The site on this PadR family transcriptional regulator from Aliidiomarina posed a problem of mixed chemistry. Acidic side chains, costly to strip of water, lay beside a small nonpolar patch edged by lysines and a histidine, and the antibody Fv had to accommodate both kinds of surface.

Target sequence: MARNESEQIYKGLLDTLVLNVLLAEPNYGFGIKETLREQLGDDADVVKEATLYPLLHRLERKELVLSYRQPGDRGTPRKYYKITQSGHQYLKQQIEAWRQVSALLDRTIFKKD

Starting Fv: VH: EVQLVESGGGLVQPGGSLRLSCAASGFTFRDYDIHWVRQAPGKGLEWVGWISTSLGRTDYADSVKGRFTISADTSKNTAYLQMNSLRAEDTAVYYCARGKGYFDYWGQGTLVTVSS VL: DIQMTQSPSSLSASVGDRVTITCRASQDISLFLAWYQQKPGKAPKLLIYSADFLQSGVPSRFSGSGSGTDFTLTISSLQPEDFATYYCQQGLQRPYTFGQGTKVEIK

Backbone model:
């Protein structure tokens, strides 16, 4: 499947996007996937189960999130994730880094007047 | 522009019923949960309940459970609060709000007065 | 249910003062705490989400801090337009609950 280069850029910030979803509330894997796909639009194929679940496991190993089980929205038991204090601090650092990249792009590549 | 507009408030006798509407615009309705929050005159904020617009799941505060029902019509981008068996303590301004865990946009509110 | 207790219930301060409002949760709510401002006759307005993230369009004189059970909203230099009632709200679990509010009055 031919995809534009925007999908590769989104993959480069996916850990930040996942932590941002979990900043709002705890959520389970499917809920995180659906929230991200809605934020990225219909063409955002970067958020697949094959990509997302390994990322969640890495975030948990880094202690940026933690998991627990509770009933989901329809009562089905689900593995939920919530952001930790370390994840919160990491997310703040990542947001600042992306703001600096954006400012750089504005003054170089985007050719503002 | 994100907007939430409540309507349907008014004066009603104890034991009566009233249906509130929350018309949404400026965002993809089924992407967000809708909450009802009320504020009695001169008092604080009390969460009433919510609906997952994508899944249709609802939950309610104990103070209204069994008397209030939240629904949504995604084709009209509208959520509803059906209030039955109304009591004087249900007198409040009723807000609808969107969000997950916190409420980033609120409507202007609609006043419900329950008085004999 | 998670109870949220604000302190103080009201305060009076002068323009330029540093104002601090506290919020205590009856159990650990991690980072899932929001702050709202409400002016008379208006809907609440989100100021701070997730304990210390500033909502877009909110002046930088507002800041939040805390985790677990103890949280603080700070206004670094009170302005005349900051006359309002402030509420904290936990977002960890339903039913979502609010503090009783803190009325800030300008001297």
């Amino acid at each position: 499947m031919a995809r534009n280069e925007s999908e590769q850029i989104y993959k480069g910030l996916l850990d930040t996007l996942v932590l941002n979803v979990l900043l709002a509330e705890p959520n389970y894997g499917f809920g995180i996937k659906e929230t991200l796909r809605e934020q990225l639009g219909d063409d955002a194929d970067v958020v697949k189960e094959a990509t997302l679940y390994p990322l969640l496991h890495r975030l948990e190993r880094k202690e940026l999130v933690l998991s627990y089980r509770q009933p989901g929205d329809r009562g089905t038991p689900r593995k939920y994730y919530k952001i930790t204090q370390s994840g919160h601090q990491y997310l703040k650092q990542q947001i600042e880094a992306w703001r600096q990249v954006s400012a750089l792009l504005d003054r170089t590549i985007f050719k503002k007047d | 522009e994100v907007q939430l507009v409540e309507s349907g408030g008014g004066l009603v006798q104890p034991g009566g019923s009233l249906r509130l509407s929350c018309a949404a615009s400026g965002f993809t309705f089924r992407d967000y949960d809708i909450h009802w929050v009320r504020q009695a005159p001169g008092k604080g904020l009390e969460w009433v309940g919510w609906i997952s617009t994508s899944l249709g799941r609802t939950d309610y505060a104990d103070s209204v459970k069994g008397r209030f029902t939240i629904s949504a019509d995604t084709s009209k981008n509208t959520a509803y609060l059906q209030m039955n068996s109304l009591r004087a303590e249900d007198t409040a301004v009723y807000y609808c709000a969107r969000g997950k865990g916190y409420f980033d946009y609120w409507g202007q509110g609609t006043l419900v007065t329950v008085s004999s | 249910d998670i109870q949220m207790t604000q302190s103080p219930s009201s305060l009076s301060a002068s323009v330029g003062d540093r104002v601090t409002i506290t919020c205590r949760a009856s159990q650990d709510i991690s980072l899932f705490l929001a702050w709202y401002q409400q002016k008379p006759g208006k809907a609440p307005k989100l100021l701070i989400y997730s304990a210390d993230f500033l909502q877009s369009g909110v002046p930088s004189r507002f800041s939040g801090s805390g985790s677990g059970t103890d949280f603080t909203l700070t206004i670094s230099s009170l302005q005349p337009e900051d006359f309002a009632t402030y509420y904290c709200q936990q977002g960890l679990q339903r039913p979502y609950t609010f503090g009783q509010g803190t009325k800030v009055e300008i001297k």

All structures were computed, and each change in binding reflects how a prediction model rated the variant's interface, not a measurement. HC and LC mark the antibody's heavy and light chains, each numbered sequentially rather than by an antibody scheme.

In the starting model, LC Phe32 lay against the target's Ala24 to Pro26 loop, while LC Tyr49, Ser50 and Phe53 gathered around target Leu23. Salt bridges joined LC Asp52 to target Lys92 and HC Arg57 to target Asp73.

## Step 1: HC 101 and LC 50

HC Gly101 to Arg, with LC Ser50 to Gly, brought a large predicted loss. The glycine, in CDR-H3, had grazed target Ala24 and Glu25, and the serine, in CDR-L2, had hydrogen bonded to the backbone of target Leu23. The variant could not be placed reliably, so crowding by arginine and loss of the serine's bond were both possible causes. The starting design remained the incumbent.

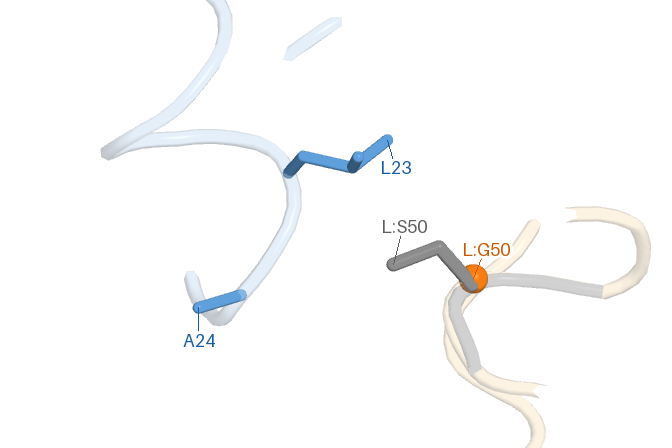
LC Ser50 to Gly laid onto the earlier pose near target Leu23 and Ala24, with the old side chain gray, the new one orange and the target's residues blue. These views use one predicted model apiece and draw its polar contacts as dashes; the discussion ignores those that don't recur across predictions.

## Step 2: HC 29

With HC Phe29 to Arg, predicted affinity rose sharply. The phenylalanine in CDR-H1 had made no lasting contact, whereas arginine reached target Glu38 and Gln39. HC Asp31 also ceased to sit near the like charge of Glu38, and HC Leu55, HC Lys100 and LC Phe32 gained contacts with target Phe30, Thr35 and Leu23, respectively. A better charge match with this acidic helix was a plausible explanation. The variant became the incumbent.

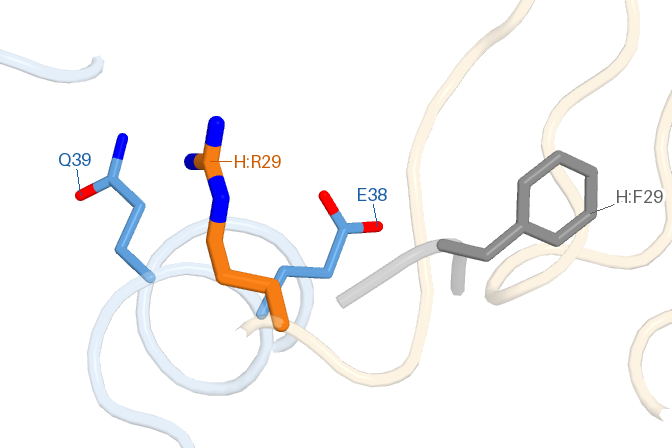
HC Phe29 to Arg beside target Glu38 and Gln39, with the old binder laid onto the new pose.

## Step 3: HC 55 and LC 52

HC Leu55 to Glu and LC Asp52 to Gln were together predicted to diminish binding severely. The leucine had rested on target Phe30, and the aspartate had bonded to target His88 and Lys92. No dependable pose emerged. Adding a carboxylate near an acidic surface or removing a salt bridge could each have been responsible, and neither substitution was kept.

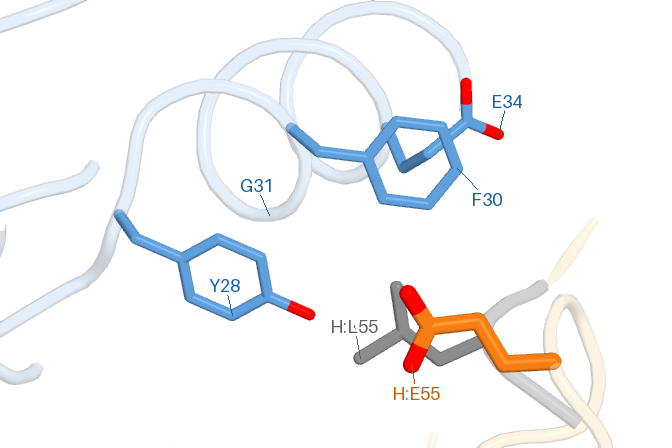
HC Leu55 to Glu on the earlier pose, with target Tyr28, Phe30, Gly31 and Glu34.

## Step 4: HC 54 and LC 32

Predicted binding was much weaker after HC Ser54 to Asn and LC Phe32 to Leu. The serine in CDR-H2 had hydrogen bonded to target Glu38, and the ring in CDR-L1 had spanned target Leu23 to Pro26, Lys82 and Ile83. Leucine probably could not cover that breadth, although the modelled complex was too uncertain to show it and the asparagine may have contributed. The incumbent stood.

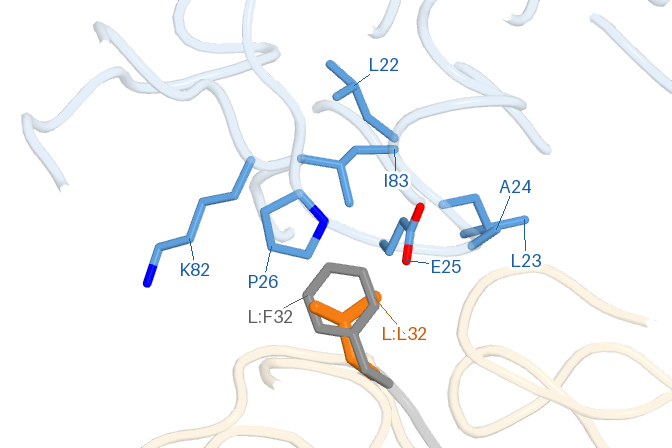
LC Phe32 to Leu among target Leu22 to Pro26, Lys82 and Ile83.

## Step 5: HC 55 and LC 32

Pairing HC Leu55 to Phe with LC Phe32 to Gln made predicted affinity fall steeply, and the pair was dropped. No trustworthy structure resulted. Losing the aromatic ring over the target's loop was common to this step and the previous one, which made it a suspect, but the larger HC side chain might also have fitted poorly against target Phe30.

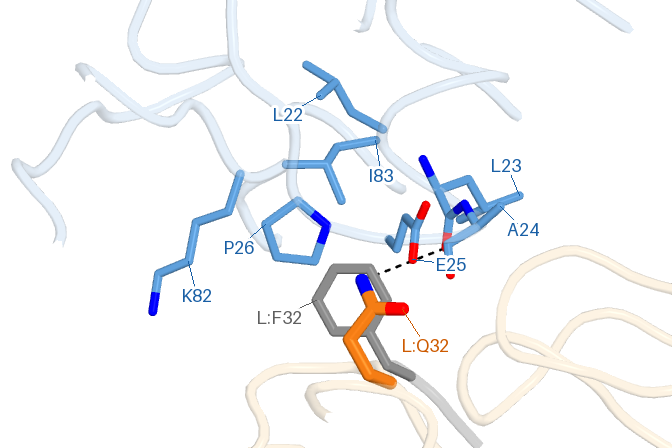
LC Phe32 to Gln with target Leu22 to Pro26, Lys82 and Ile83.

## Step 6: HC 30 and LC 50

HC Arg30 to Lys, with LC Ser50 to Gly, left predicted binding about the same. The arginine had sat near the like charge of target Arg37, while lysine made no persistent contact. Glycine gave up the serine's hold on target Leu23 but kept its backbone bond to His88, and the salt bridge from HC Arg57 to target Asp73 disappeared. This tolerance pointed to HC Arg101 as the likelier cause in step 1, though the backgrounds differed. The incumbent was retained.

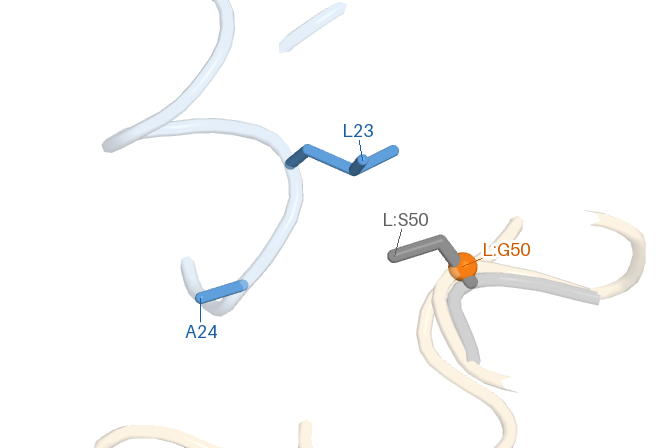
LC Ser50 to Gly beside target Leu23 and Ala24.

## Step 7: HC 100

On its own, HC Lys100 to Gln was expected to reduce affinity greatly. The lysine in CDR-H3 had touched target Thr35, and the variant found no convincing pose. That modest contact hardly explained the size of the effect. With target Glu25 and Glu38 nearby, the positive charge may have mattered even without a salt bridge. Lysine stayed.

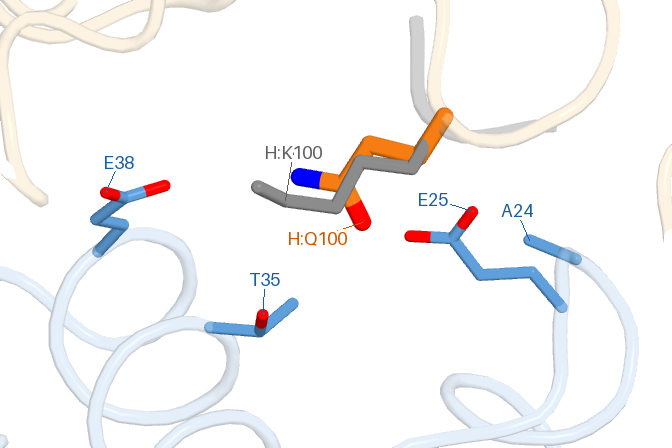
HC Lys100 to Gln with target Ala24, Glu25, Thr35 and Glu38.

## Step 8: HC 54 and LC 31

Predicted affinity held level with HC Ser54 to Lys and LC Leu31 to Met. Lysine traded the hydrogen bond to target Glu38 for a salt bridge to Glu34, and methionine lay against target His88 as leucine had. These looked like even exchanges, and neither was carried forward.

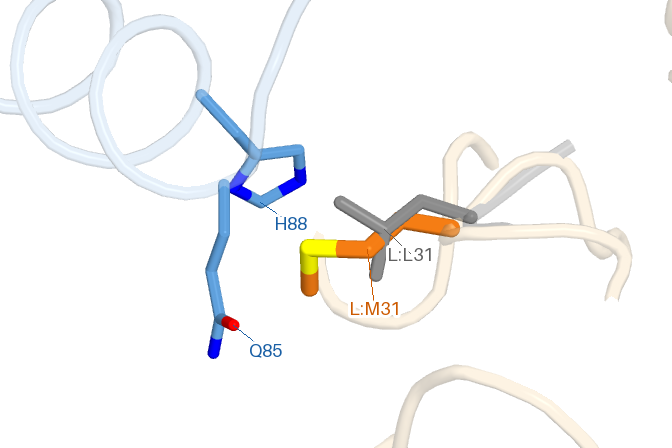
LC Leu31 to Met near target Gln85 and His88.

## Step 9: HC 28

HC Thr28 to Arg made no appreciable difference to predicted binding and was not adopted. Neither side chain engaged the target consistently. Set beside step 2, at the neighbouring position, this suggested that extra positive charge in CDR-H1 was of little use unless it reached the target.

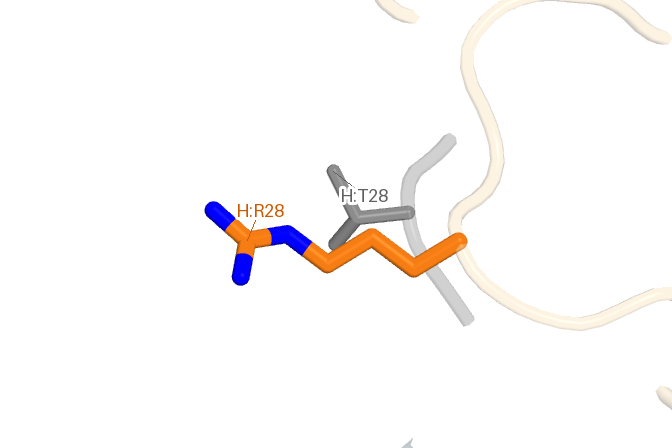
HC Thr28 to Arg, with no target residue close enough to draw.

## Step 10: HC 101 and LC 94

A large predicted loss followed HC Gly101 to Trp and LC Arg94 to Phe, leaving the incumbent in place. The glycine had skimmed target Ala24 and Glu25, and the arginine in CDR-L3 had only brushed target Asp73. The new contacts could not be established. As in step 1, a bulky residue at HC 101 may have lacked room, though removing a positive charge near Asp73 was another candidate.

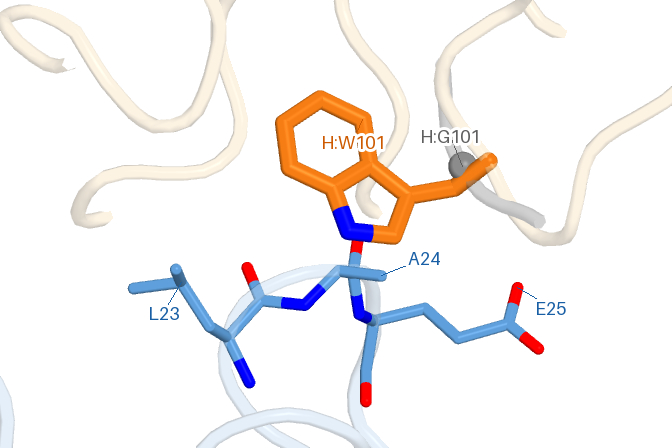
HC Gly101 to Trp laid onto the earlier pose, beside target Leu23, Ala24 and Glu25.

## Step 11: HC 57 and LC 52

HC Arg57 to His, combined with LC Asp52 to Gln, was predicted to diminish binding markedly. The original residues had formed salt bridges to target Asp73 and Lys92, respectively, and without them the model settled on no clear pose. LC Gln52 had also featured in step 3, which cast suspicion on it without isolating it. Both substitutions were discarded.

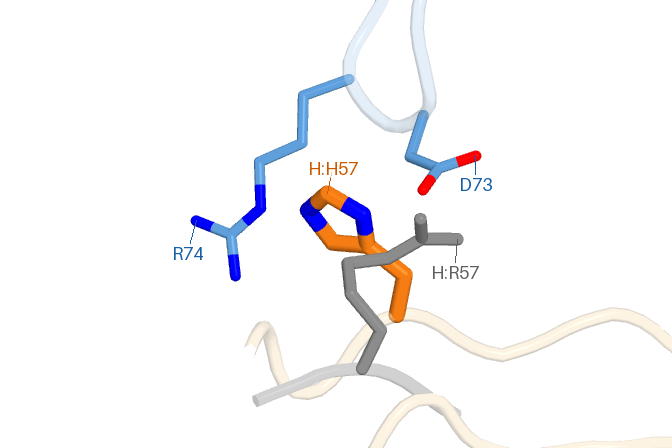
HC Arg57 to His near target Asp73 and Arg74.

## Step 12: HC 57 and LC 32

HC Arg57 to Ile and LC Phe32 to Tyr produced a predicted gain, and both entered the incumbent. Tyrosine preserved most of the ring's packing and added hydrogen bonds to the backbone of target Leu22 and Ile83. Isoleucine gave up the salt bridge but stayed against target Asp73, while the backbone of HC Leu55 and Gly56 gained bonds to target Arg74. The hydroxyl plausibly satisfied exposed backbone groups, and removing the HC arginine may have let Arg74 approach. The credit could not be divided.

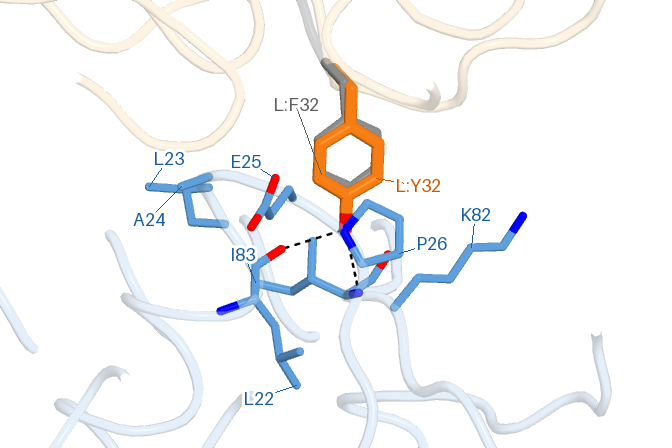
LC Phe32 to Tyr among target Leu22 to Pro26, Lys82 and Ile83.

## Step 13: LC 94

Predicted affinity fell a long way with LC Arg94 to Gly. In the incumbent, this arginine now formed a salt bridge to target Asp73. Glycine offered no contact in its place, and the bonds from HC Leu55 and Gly56 to target Arg74 vanished as well. The arginine therefore appeared to steady that target loop for both chains, and it was kept.

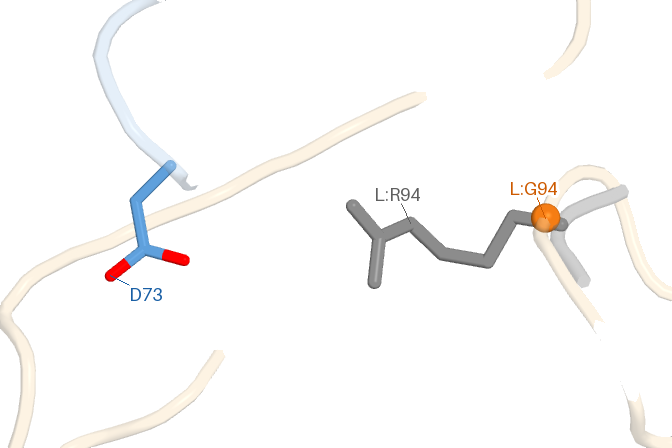
LC Arg94 to Gly beside target Asp73.

## Step 14: HC 57 and LC 50

Returning HC Ile57 to Arg while changing LC Ser50 to Met made predicted binding far weaker. Arginine recovered its salt bridge to target Asp73, but the HC backbone bonds to target Arg74 were lost again. Methionine still touched target Leu23 without hydrogen bonding to it, and CDR-H3 exchanged contact with target Thr35 for Ala24. The parallel with step 13 implicated the Arg74 bonds, although methionine's bulk could also have counted. The incumbent was unchanged.

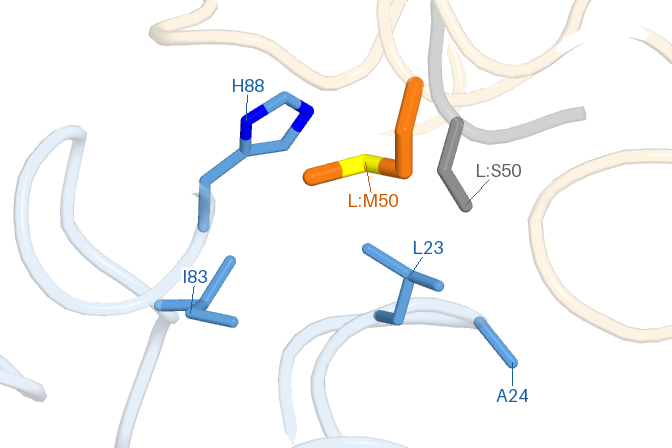
LC Ser50 to Met with target Leu23, Ala24, Ile83 and His88.

## Step 15: HC 54 and LC 96

HC Ser54 to Ile, together with LC Tyr96 to Arg, was expected to enhance affinity, and this variant became the incumbent. Isoleucine replaced the hydrogen bond to target Glu38 with packing along Glu34 and Glu38. In CDR-L3, arginine turned a hydrogen bond to target Glu25 into a salt bridge. HC Gly101 shifted its backbone bond from Glu25 to the backbone of target Ala24, while contacts with target Thr35 and Ile95 lapsed. Charge pairing and better coverage of the glutamates' nonpolar stems could both have helped.

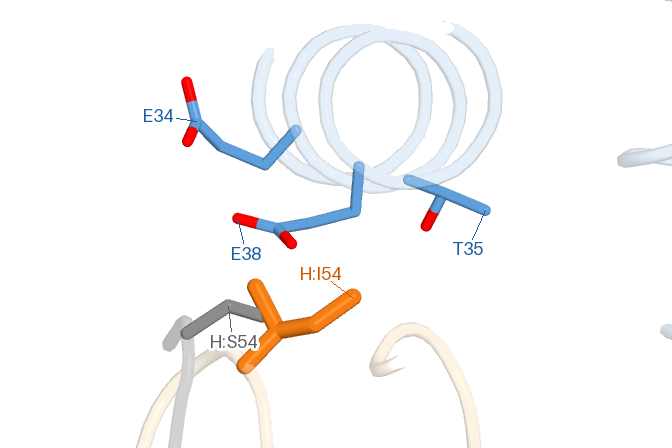
HC Ser54 to Ile against target Glu34, Thr35 and Glu38.

## Step 16: LC 92

After LC Leu92 to Ile, predicted affinity was essentially unchanged. Both isomers rested on target Pro26, which seemed indifferent to their branching. Added contacts from HC Lys100 to target Ala24 and LC Tyr32 to target Leu22 brought no evident benefit, and leucine remained.

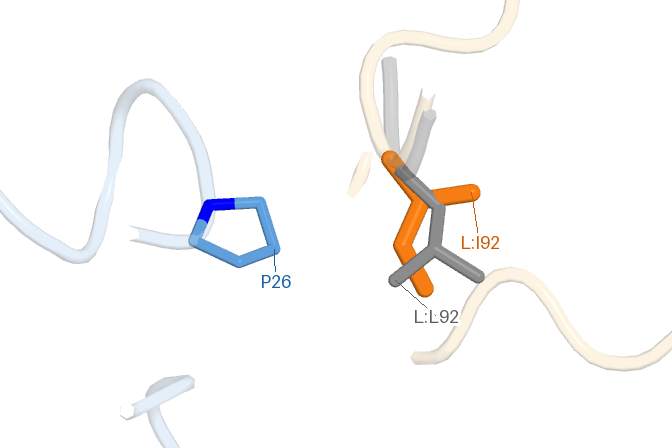
LC Leu92 to Ile beside target Pro26.

## Step 17: HC 31

HC Asp31 to Pro was predicted to be roughly neutral and was not kept. The aspartate had made only glancing contact with target Glu38, and proline had no stable partner. HC Tyr32 gained packing on Glu38 as HC Ile54 lost it, apparently an even trade.

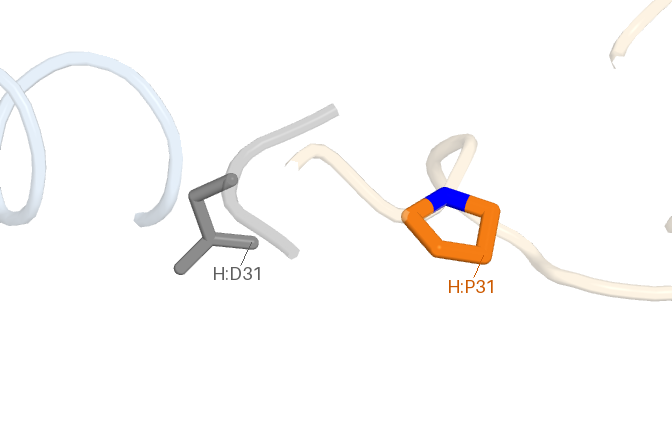
HC Asp31 to Pro, with the old binder laid onto the new pose and no target residue near enough to draw.

## The resulting design

The best design was the one from step 15, with predicted binding far stronger than at the start and a confidently modelled interface. It carried HC Phe29 to Arg, Ser54 to Ile and Arg57 to Ile, plus LC Phe32 to Tyr and Tyr96 to Arg.

Final Fv: VH: EVQLVESGGGLVQPGGSLRLSCAASGFTRRDYDIHWVRQAPGKGLEWVGWISTILGITDYADSVKGRFTISADTSKNTAYLQMNSLRAEDTAVYYCARGKGYFDYWGQGTLVTVSS VL: DIQMTQSPSSLSASVGDRVTITCRASQDISLYLAWYQQKPGKAPKLLIYSADFLQSGVPSRFSGSGSGTDFTLTISSLQPEDFATYYCQQGLQRPRTFGQGTKVEIK

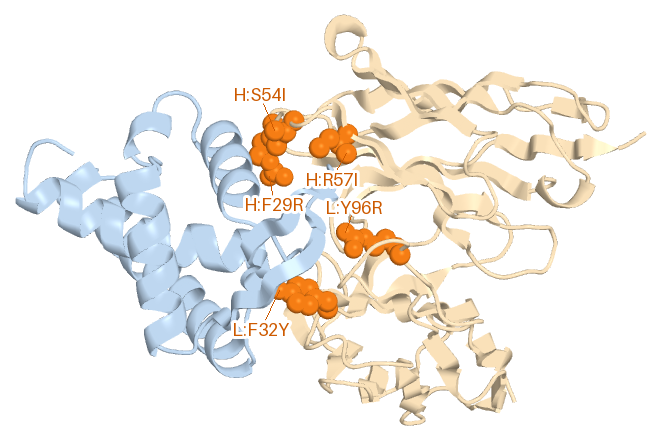
The whole final complex, with the target pale blue, the binder pale orange and the side chains that differ from the start as orange spheres.

## What the predictions favored

The predictions favored positive charge placed near the target's acids, with LC Arg94 at Asp73, and LC Arg96 and HC Lys100 near Glu25. Single substitutions supported LC Arg94, HC Lys100 and HC Arg29, although the last no longer showed a steady contact in the final model and may have acted indirectly. Charge added out of reach, at HC 28, gained nothing.

Over the target's Ala24 to Pro26 loop, they favored an aromatic ring at LC 32, with tyrosine also bonding to nearby backbone, and glycine at HC 101. LC Tyr49 and Phe53 covered target Leu23, beside a small residue at LC 50 and an aspartate at LC 52 that met target His88 and Lys92. In CDR-H2, aliphatic side chains at HC 54, 55 and 57 suited the best design, along with backbone bonding to target Arg74, though HC 54 also accepted serine or lysine.

The predictions argued most directly against removing the charge at HC 100 or LC 94. On the less certain evidence of paired substitutions, they also disfavored bulk at HC 101 or LC 50, a neutral residue at LC 52, and loss of the ring at LC 32.